# Nanobody replacements against a Bacteroidota phage integrase SAM-like domain-containing protein

Target, phage integrase SAM-like domain-containing protein: MGKVKLRKKPISKGRMTLYLDIYPPVPNLNKKKFIRFHYLRLYIYQSPKLKVEKTHNRETLNLAKNICAKRQLEIQNRSV

Starting nanobody binder, numbered sequentially: EVQLVESGGGLVQAGGSLRLSCVASGIDFGLDQAAWYRQPPGNERDWVAWIMGDETFYADSVKGRFTVSRDNAKNTLYLQMNSLEPEDTATYYCWDLWNDIWGQGTLVTVSS

The two are predicted to dock like this:
């Protein structure tokens, strides 16, 4: 059964990038290859200090969790 | 081949409105996850609005002013921007999650 996990890793300027870890890898027919790591182009602050940074992190993580959940359902239903 | 082409940017006074369009070829927006991002001058590109099926998500800074929508018959993603503020000045990009493809961007300048 395929699994989708939301992951993060540090990048420059005190930020973390968010990505999906999809295992086993799934086919991407438009690129003619299998994809395991799907970067979301979503970023959060590693050590948020300002209210605006904390709000940004909360809303961005909420979005990323919804993306992850939707992808998990697609894989379970054998949707692309 | 998958391509995204944005249009609709321009110069507008604060309080005004613009509608951006992103026309896609080689993908079906009705089945994909897609988003609008923006890059203000001298700053990082960051998400503005996401559409995932019938659900939409907005950055706090644009909630209530911006609306993302999709026309599957035209394979087009829209961003309706109302009550524009000078801080909305940016190049706006359409992005497709599954192909990880950006359009060329369309510049929006909001003057006071």
């Amino acid at each position: 059964m395929g699994k989708v996990k939301l992951r993060k890793k540090p990048i420059s300027k005190g930020r973390m990038t968010l990505y999906l870890d999809i295992y086993p890898p799934v086919p991407n027919l438009n690129k003619k290859k299998f994809i395991r790591f799907h970067y979301l182009r979503l970023y959060i602050y590693q050590s948020p200090k300002l209210k605006v940074e904390k709000t940004h992190n909360r809303e961005t993580l909420n979005l990323a969790k919804n993306i992850c959940a939707k992808r998990q359902l697609e894989i379970q239903n054998r949707s692309v | 081949e998958v391509q995204l082409v944005e249009s609709g940017g321009g110069l507008v006074q604060a309080g005004g409105s613009l509608r951006l369009s992103c026309v896609a070829s080689g993908i079906d927006f009705g089945l994909d996850q897609a988003a609008w991002y923006r890059q203000p001058p001298g700053n990082e590109r960051d998400w503005v609005a996401w559409i995932m099926g019938d659900e939409t998500f907005y950055a706090d800074s644009v909630k209530g002013r911006f609306t993302v929508s999709r026309d599957n018959a035209k394979n087009t993603l829209y961003l309706q921007m109302n009550s524009l503020e000078p801080e909305d000045t940016a190049t706006y990009y359409c992005w497709d999650l599954w192909n990880d493809i950006w359009g060329q961007g369309t510049l929006v300048t909001v003057s006071s």

All structures and binding effects were predictions from computer-built interfaces, not measurements.

## Trial 1: tyrosine 58 to asparagine, asparagine 99 to aspartate

In our computational screen, these replacements were predicted to weaken binding greatly, and the starting design remained the template. Binder Tyr58 in CDR2 had only grazed target Glu59, while Asn99 in CDR3 had packed against and hydrogen-bonded to target Asn30. The variant had no reliable pose. Aspartate added charge and removed a side-chain hydrogen-bond donor, either of which may have hurt.

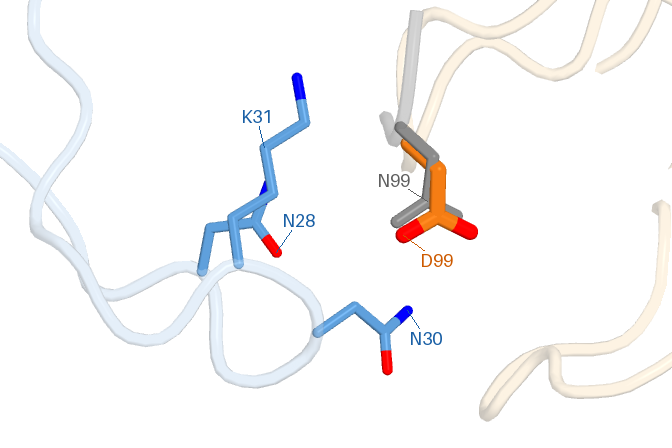
Asparagine 99 to aspartate overlaid on the template pose near target Asn30, with old side chains gray, new ones orange and target residues blue. Here and below, any dashes link polar atoms that lie close in one sampled model; the discussion ignores those that don't recur across predictions.

## Trial 2: leucine 97 to phenylalanine, aspartate 100 to glutamate

The predicted effect of this CDR3 pair on binding was strongly detrimental, and it was dropped. Leu97 had made a backbone hydrogen bond to target His38, and Asp100 a salt bridge to target Arg41. No dependable pose emerged. Glutamate preserved the charge, so its extra length or the bulk of phenylalanine may have spoiled the fit.

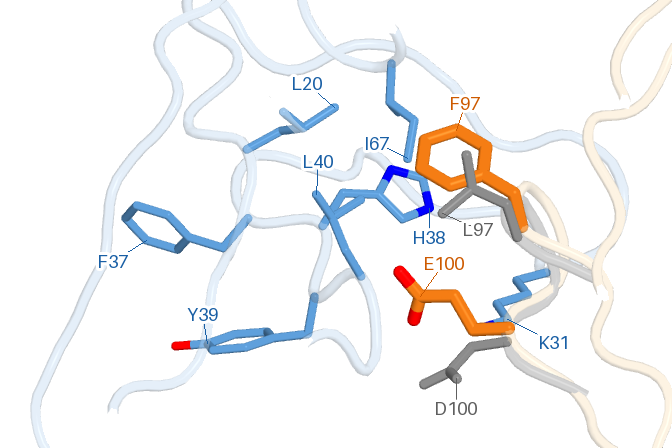
Leucine 97 to phenylalanine and aspartate 100 to glutamate, overlaid near target His38, Tyr39 and Leu40.

## Trial 3: tryptophan 95 to glutamine, tryptophan 98 to serine

For these CDR3 replacements, the predicted call was sharply reduced binding, so the template stayed. Trp95 had rested on target Leu40 and Arg41, and Trp98 on target His38 and Arg71. The variant could not be placed with confidence, probably because small polar groups could not cover the same surface.

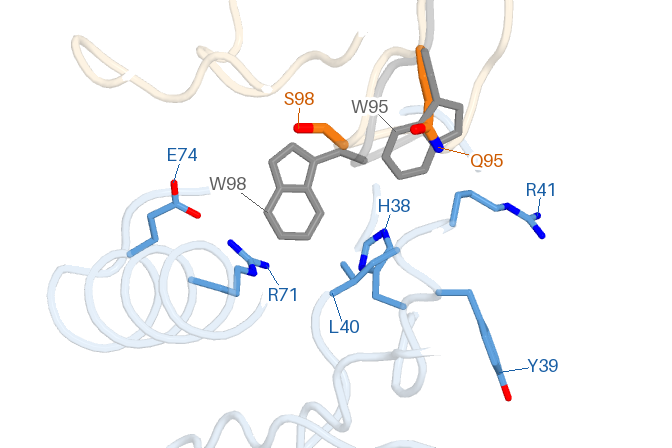
Tryptophan 95 to glutamine and tryptophan 98 to serine, overlaid near target His38, Leu40, Arg41 and Arg71.

## Trial 4: tyrosine 58 to leucine, leucine 97 to tyrosine

These replacements left the binder's modelled hold far looser than the template's and were discarded. The pose became uncertain. Tyr58 had contributed little contact, so suspicion fell on a second aromatic ring at 97, which may have disturbed the backbone bond to target His38.

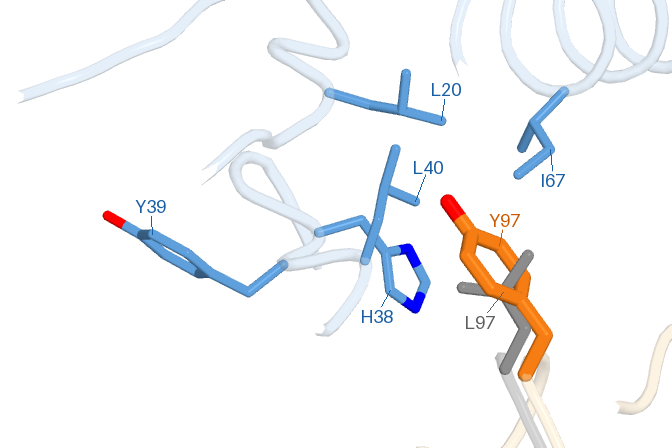
Leucine 97 to tyrosine, overlaid near target His38, Leu40 and Ile67.

## Trial 5: glycine 26 to arginine, isoleucine 27 to glutamate

As a result of these CDR1 replacements, predicted affinity was lost, and neither was kept. Neither position touched the target consistently before or after. Elsewhere, binder Asp60 stopped packing on target Thr55. Local contacts did not explain the decline, though replacing a flexible glycine and a hydrophobic residue could have reshaped the loop.

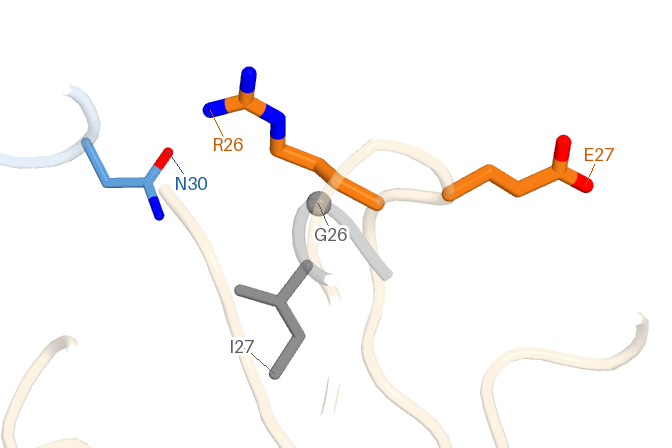
Glycine 26 to arginine and isoleucine 27 to glutamate, with target Asn30.

## Trial 6: tryptophan 98 to phenylalanine, asparagine 99 to leucine

In the screen, this pair was predicted to strengthen binding, and the variant became the template. Phe98 packed on target His38 and Arg71 as tryptophan had, suggesting that a single ring sufficed. Leu99 still packed on target Asn30 and hydrogen-bonded to it through the backbone, so a polar side chain appeared unnecessary. Binder Gln33 also gained a hydrogen bond to target Glu74. Neither replacement could be credited separately.

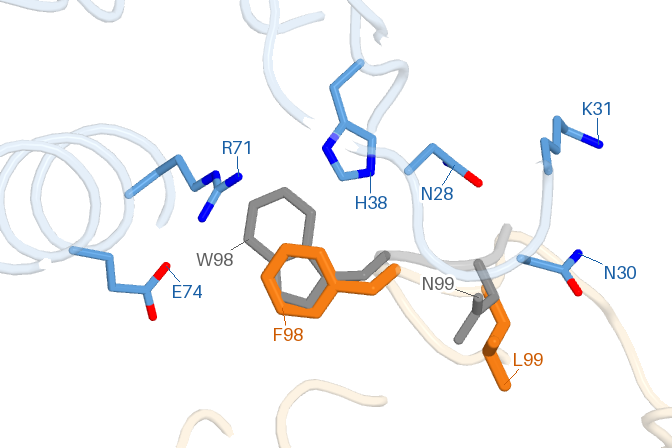
Tryptophan 98 to phenylalanine and asparagine 99 to leucine, with target Asn30, His38, Arg71 and Glu74.

## Trial 7: tryptophan 50 to threonine, leucine 97 to lysine

The computed effect on binding was severely detrimental, and the template stood. Trp50 in CDR2 had covered a hydrophobic patch of target Leu42, Leu63 and Ile67, while Leu97 in this template also packed on target His38. No credible pose remained. Threonine was probably too small for the patch, and lysine brought positive charge toward an already basic target.

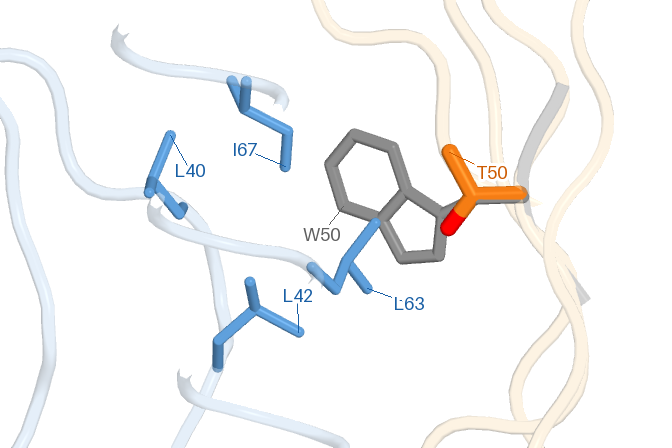
Tryptophan 50 to threonine, overlaid near target Leu42, Leu63 and Ile67.

## Trial 8: tryptophan 50 to tyrosine, phenylalanine 98 to methionine

Here the predicted call was essentially unchanged binding, and the template was retained. Tyr50 kept target Leu63 and Ile67 but lost Leu42. Met98 only brushed target His38 and Arg71, where phenylalanine had packed. Both positions thus seemed to tolerate thinner contact when the side chain remained sizeable and largely nonpolar.

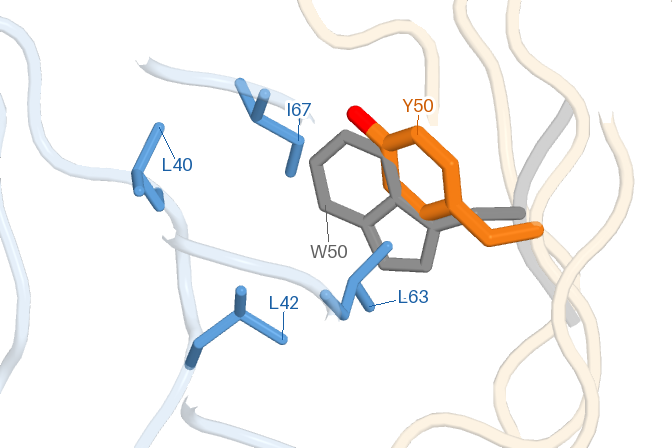
Tryptophan 50 to tyrosine, with target Leu42, Leu63 and Ile67.

## Trial 9: tryptophan 50 to isoleucine, leucine 97 to threonine

This pair left the predicted hold much looser, with no settled pose, and was set aside. Isoleucine was hydrophobic but lacked the broad face Trp50 had laid on target Leu63 and Ile67. Threonine shortened the side chain beside target His38 and branched near the backbone. Either change of shape could have been responsible.

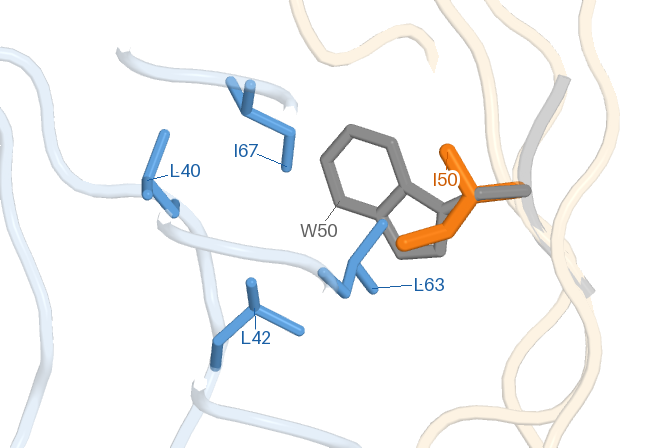
Tryptophan 50 to isoleucine, overlaid near target Leu42, Leu63 and Ile67.

## Trial 10: tryptophan 50 to threonine, leucine 97 to asparagine

With these replacements, much predicted affinity was lost, so neither was carried forward. Again the binder could not be reliably positioned. Asparagine resembled leucine in shape but offered a polar amide to target His38. Since Thr50 again removed the ring from the hydrophobic patch, the two effects could not be separated.

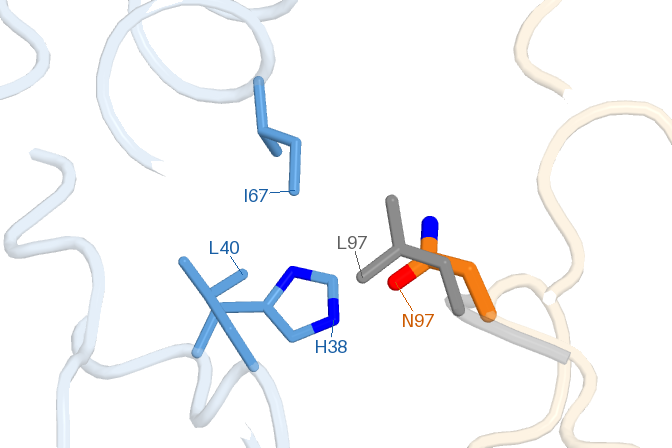
Leucine 97 to asparagine, overlaid near target His38, Leu40 and Ile67.

## Trial 11: glutamine 33 to histidine, phenylalanine 98 to glutamine

The screen predicted that this pair would weaken binding greatly, and the template stayed. Gln33 in CDR1 had packed on target Lys70 and hydrogen-bonded to Glu74, contacts a more rigid histidine might not reproduce. The pose was unresolved. Like serine earlier, glutamine put a polar group at 98, where nonpolar packing against target Arg71 seemed preferable.

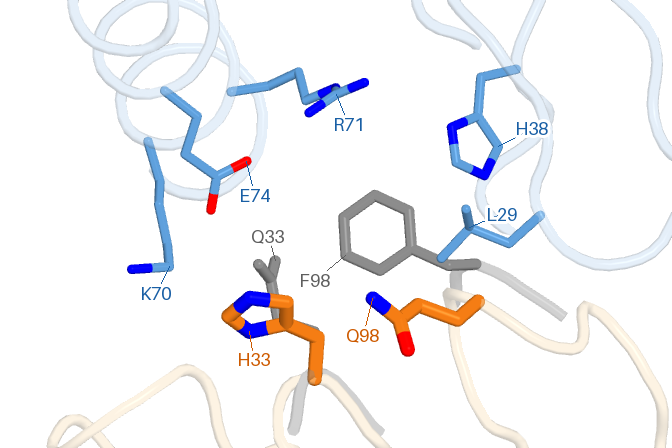
Glutamine 33 to histidine and phenylalanine 98 to glutamine, overlaid near target His38, Lys70, Arg71 and Glu74.

## Trial 12: leucine 99 to arginine, aspartate 100 to glutamate

The modelled effect on binding was heavily detrimental, and both replacements were dropped. No trustworthy pose was found. Arginine introduced charge where leucine had packed on target Asn30. Glu100 appeared in a second poor variant, hinting that the salt bridge to target Arg41 depended on aspartate's shorter reach.

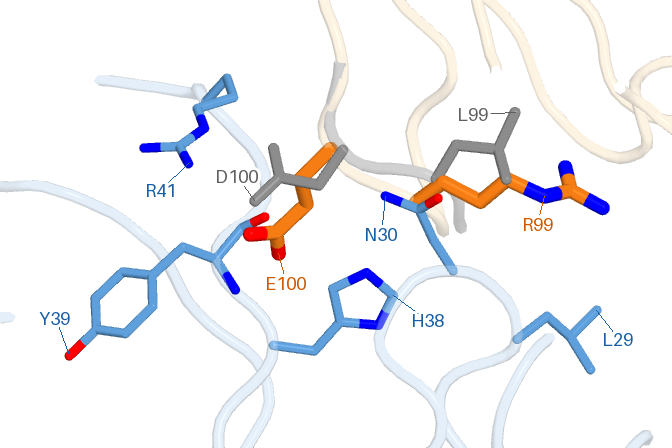
Leucine 99 to arginine and aspartate 100 to glutamate, overlaid near target Asn30 and Arg41.

## Trial 13: phenylalanine 57 to histidine, aspartate 100 to serine

The predicted call for this pair was greatly reduced binding, leaving the template in place. Phe57 in CDR2 had lain against target Leu63 and Asn66. The variant lacked a convincing pose. Histidine offered a smaller, more polar ring, and neutral serine could not form the salt bridge to target Arg41, both plausible costs.

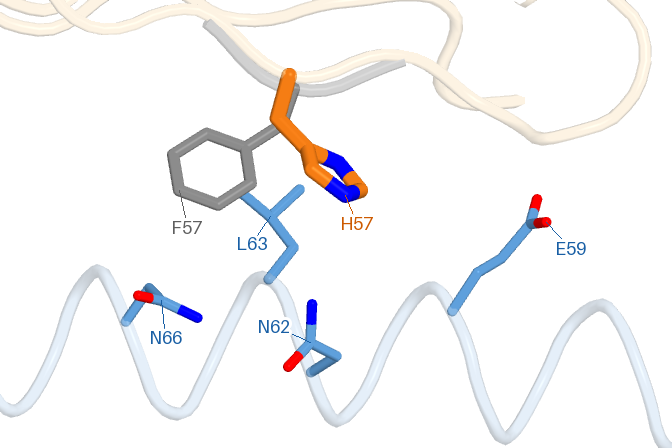
Phenylalanine 57 to histidine, overlaid near target Leu63 and Asn66.

## Trial 14: alanine 59 to leucine, leucine 99 to aspartate

These replacements made the computed hold far looser, with no dependable pose, and were discarded. Binder Ala59 in CDR2 had scarcely met target Glu59, although leucine might have crowded that spot. Asp99 again accompanied a large decline, consistent with charge being unwelcome beside target Asn30.

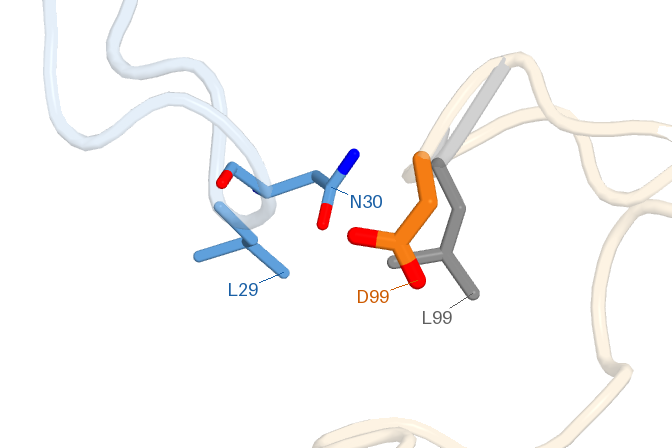
Leucine 99 to aspartate, overlaid near target Leu29 and Asn30.

## Trial 15: alanine 59 to valine, leucine 99 to tyrosine

As a result of this pair, predicted affinity was neither appreciably gained nor lost, and the template remained. Binder Val59 grazed target Glu59 as alanine had. Tyr99 preserved the backbone bond and packing with target Asn30, though binder Phe98 stopped packing on target Arg71. Position 99 evidently had room for a large neutral side chain.

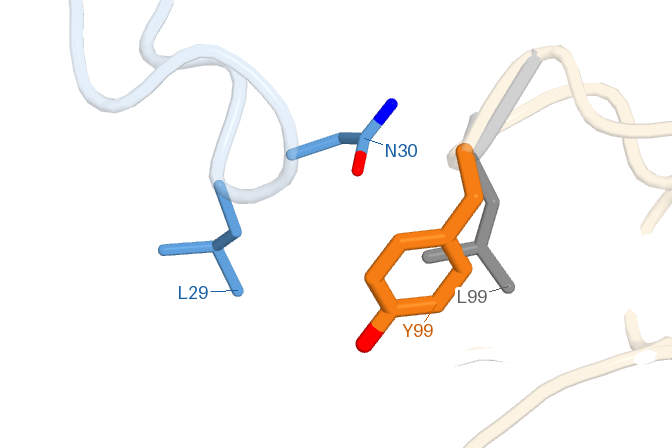
Leucine 99 to tyrosine, with target Leu29 and Asn30.

## Trial 16: tryptophan 50 to isoleucine, phenylalanine 57 to glutamate

In the screen, these CDR2 replacements were predicted to weaken binding severely, and neither was kept. They removed two rings that had packed on target Leu63 and introduced a charge nearby. The pose became uncertain, probably because this hydrophobic stretch of the target helix lost much of its cover.

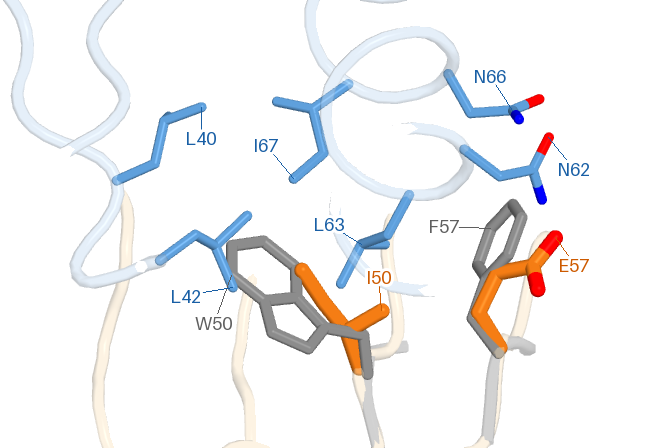
Tryptophan 50 to isoleucine and phenylalanine 57 to glutamate, overlaid near target Leu63, Asn66 and Ile67.

## Trial 17: phenylalanine 57 to tyrosine, leucine 97 to isoleucine

The predicted effect on binding was strongly detrimental, and the template stood. Tyr57 still packed on target Leu63 and traded packing on Asn66 for a hydrogen bond. Ile97 kept the backbone bond to target His38 but no longer packed there.

Binder Phe98 gained packing on target Glu74, and Leu99 a backbone bond to target Asn28. However, binder Gln33 lost its bond to target Glu74, Glu44 its salt bridge to target Lys13, and Trp47 its packing on target Glu59. Such scattered changes suggested that the whole binder had shifted.

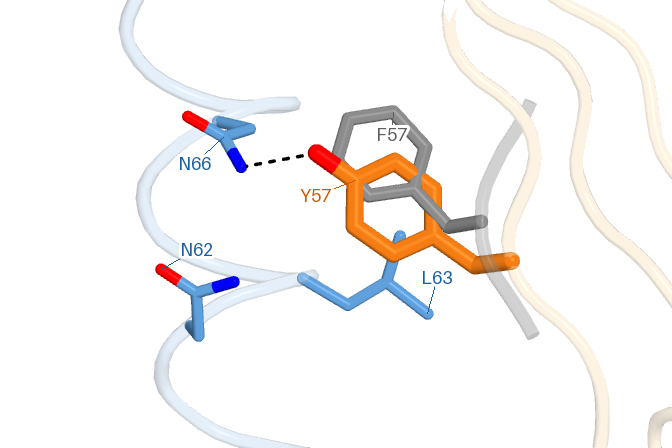
Phenylalanine 57 to tyrosine, with target Asn62, Leu63 and Asn66.

## Trial 18: phenylalanine 57 to tyrosine, leucine 99 to isoleucine

This pair left the predicted hold tighter, and the variant became the template. Tyr57 retained packing on target Leu63 and Asn66 while adding a hydrogen bond to Asn66, as its hydroxyl allowed. Ile99 made only slight contact with target Asn30, where leucine had packed and bonded. Binder Asp32 gained a salt bridge to target Lys70, albeit near the like charge of target Glu74. The gain belonged to the pair, but Tyr57's presence here pointed to Ile97 as the likelier problem in trial 17.

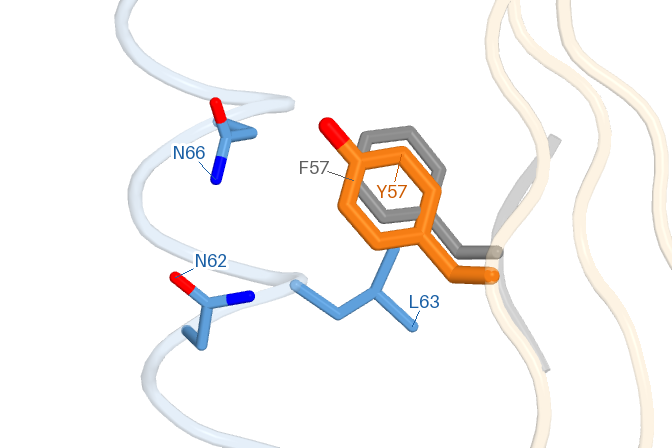
Phenylalanine 57 to tyrosine beside target Leu63 and Asn66.

## The resulting design

The best design came from trial 18 and carried phenylalanine 57 to tyrosine, tryptophan 98 to phenylalanine and asparagine 99 to isoleucine. It had a confidently modelled interface and far stronger predicted binding than the start.

Final sequence: EVQLVESGGGLVQAGGSLRLSCVASGIDFGLDQAAWYRQPPGNERDWVAWIMGDETYYADSVKGRFTVSRDNAKNTLYLQMNSLEPEDTATYYCWDLFIDIWGQGTLVTVSS

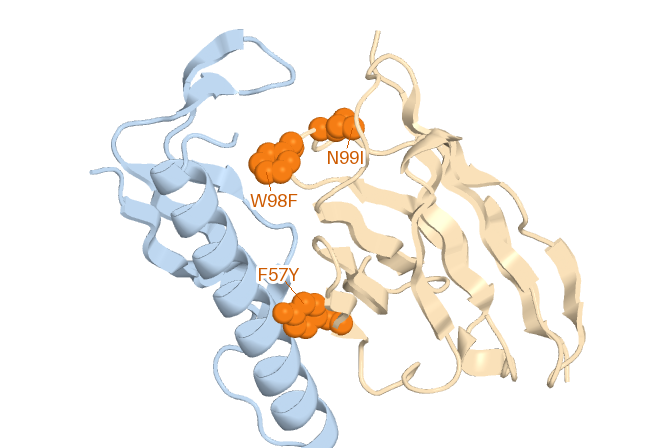
The final complex, with the target pale blue, the binder pale orange and replaced side chains as orange spheres.

## What the target wanted

The predictions favored aromatic cover for the target helix bearing Leu63, Asn66 and Ile67: tryptophan or tyrosine at binder position 50 and tyrosine at 57, supported by the unvaried Trp47 and Met52. Target Arg41 was held by binder Tyr37, Trp95, Trp102 and Asp100. Around the edges, binder Asp32 and Gln33 engaged target Lys70, Gln33 also reached target Glu74, and Glu44 paired with target Lys13 and Arg15.

In CDR3, the predictions favored keeping Trp95, Leu97 and Asp100, with a sizeable nonpolar residue such as phenylalanine at 98 and a neutral one such as isoleucine or leucine at 99. Every variant that altered Leu97, even to isoleucine, fared much worse. Because replacements always came in pairs, these preferences remained inferences. The predictions argued against nonaromatic residues at 50, histidine or glutamate at 57, polar residues at 98, charge at 99, and lengthening or neutralizing Asp100.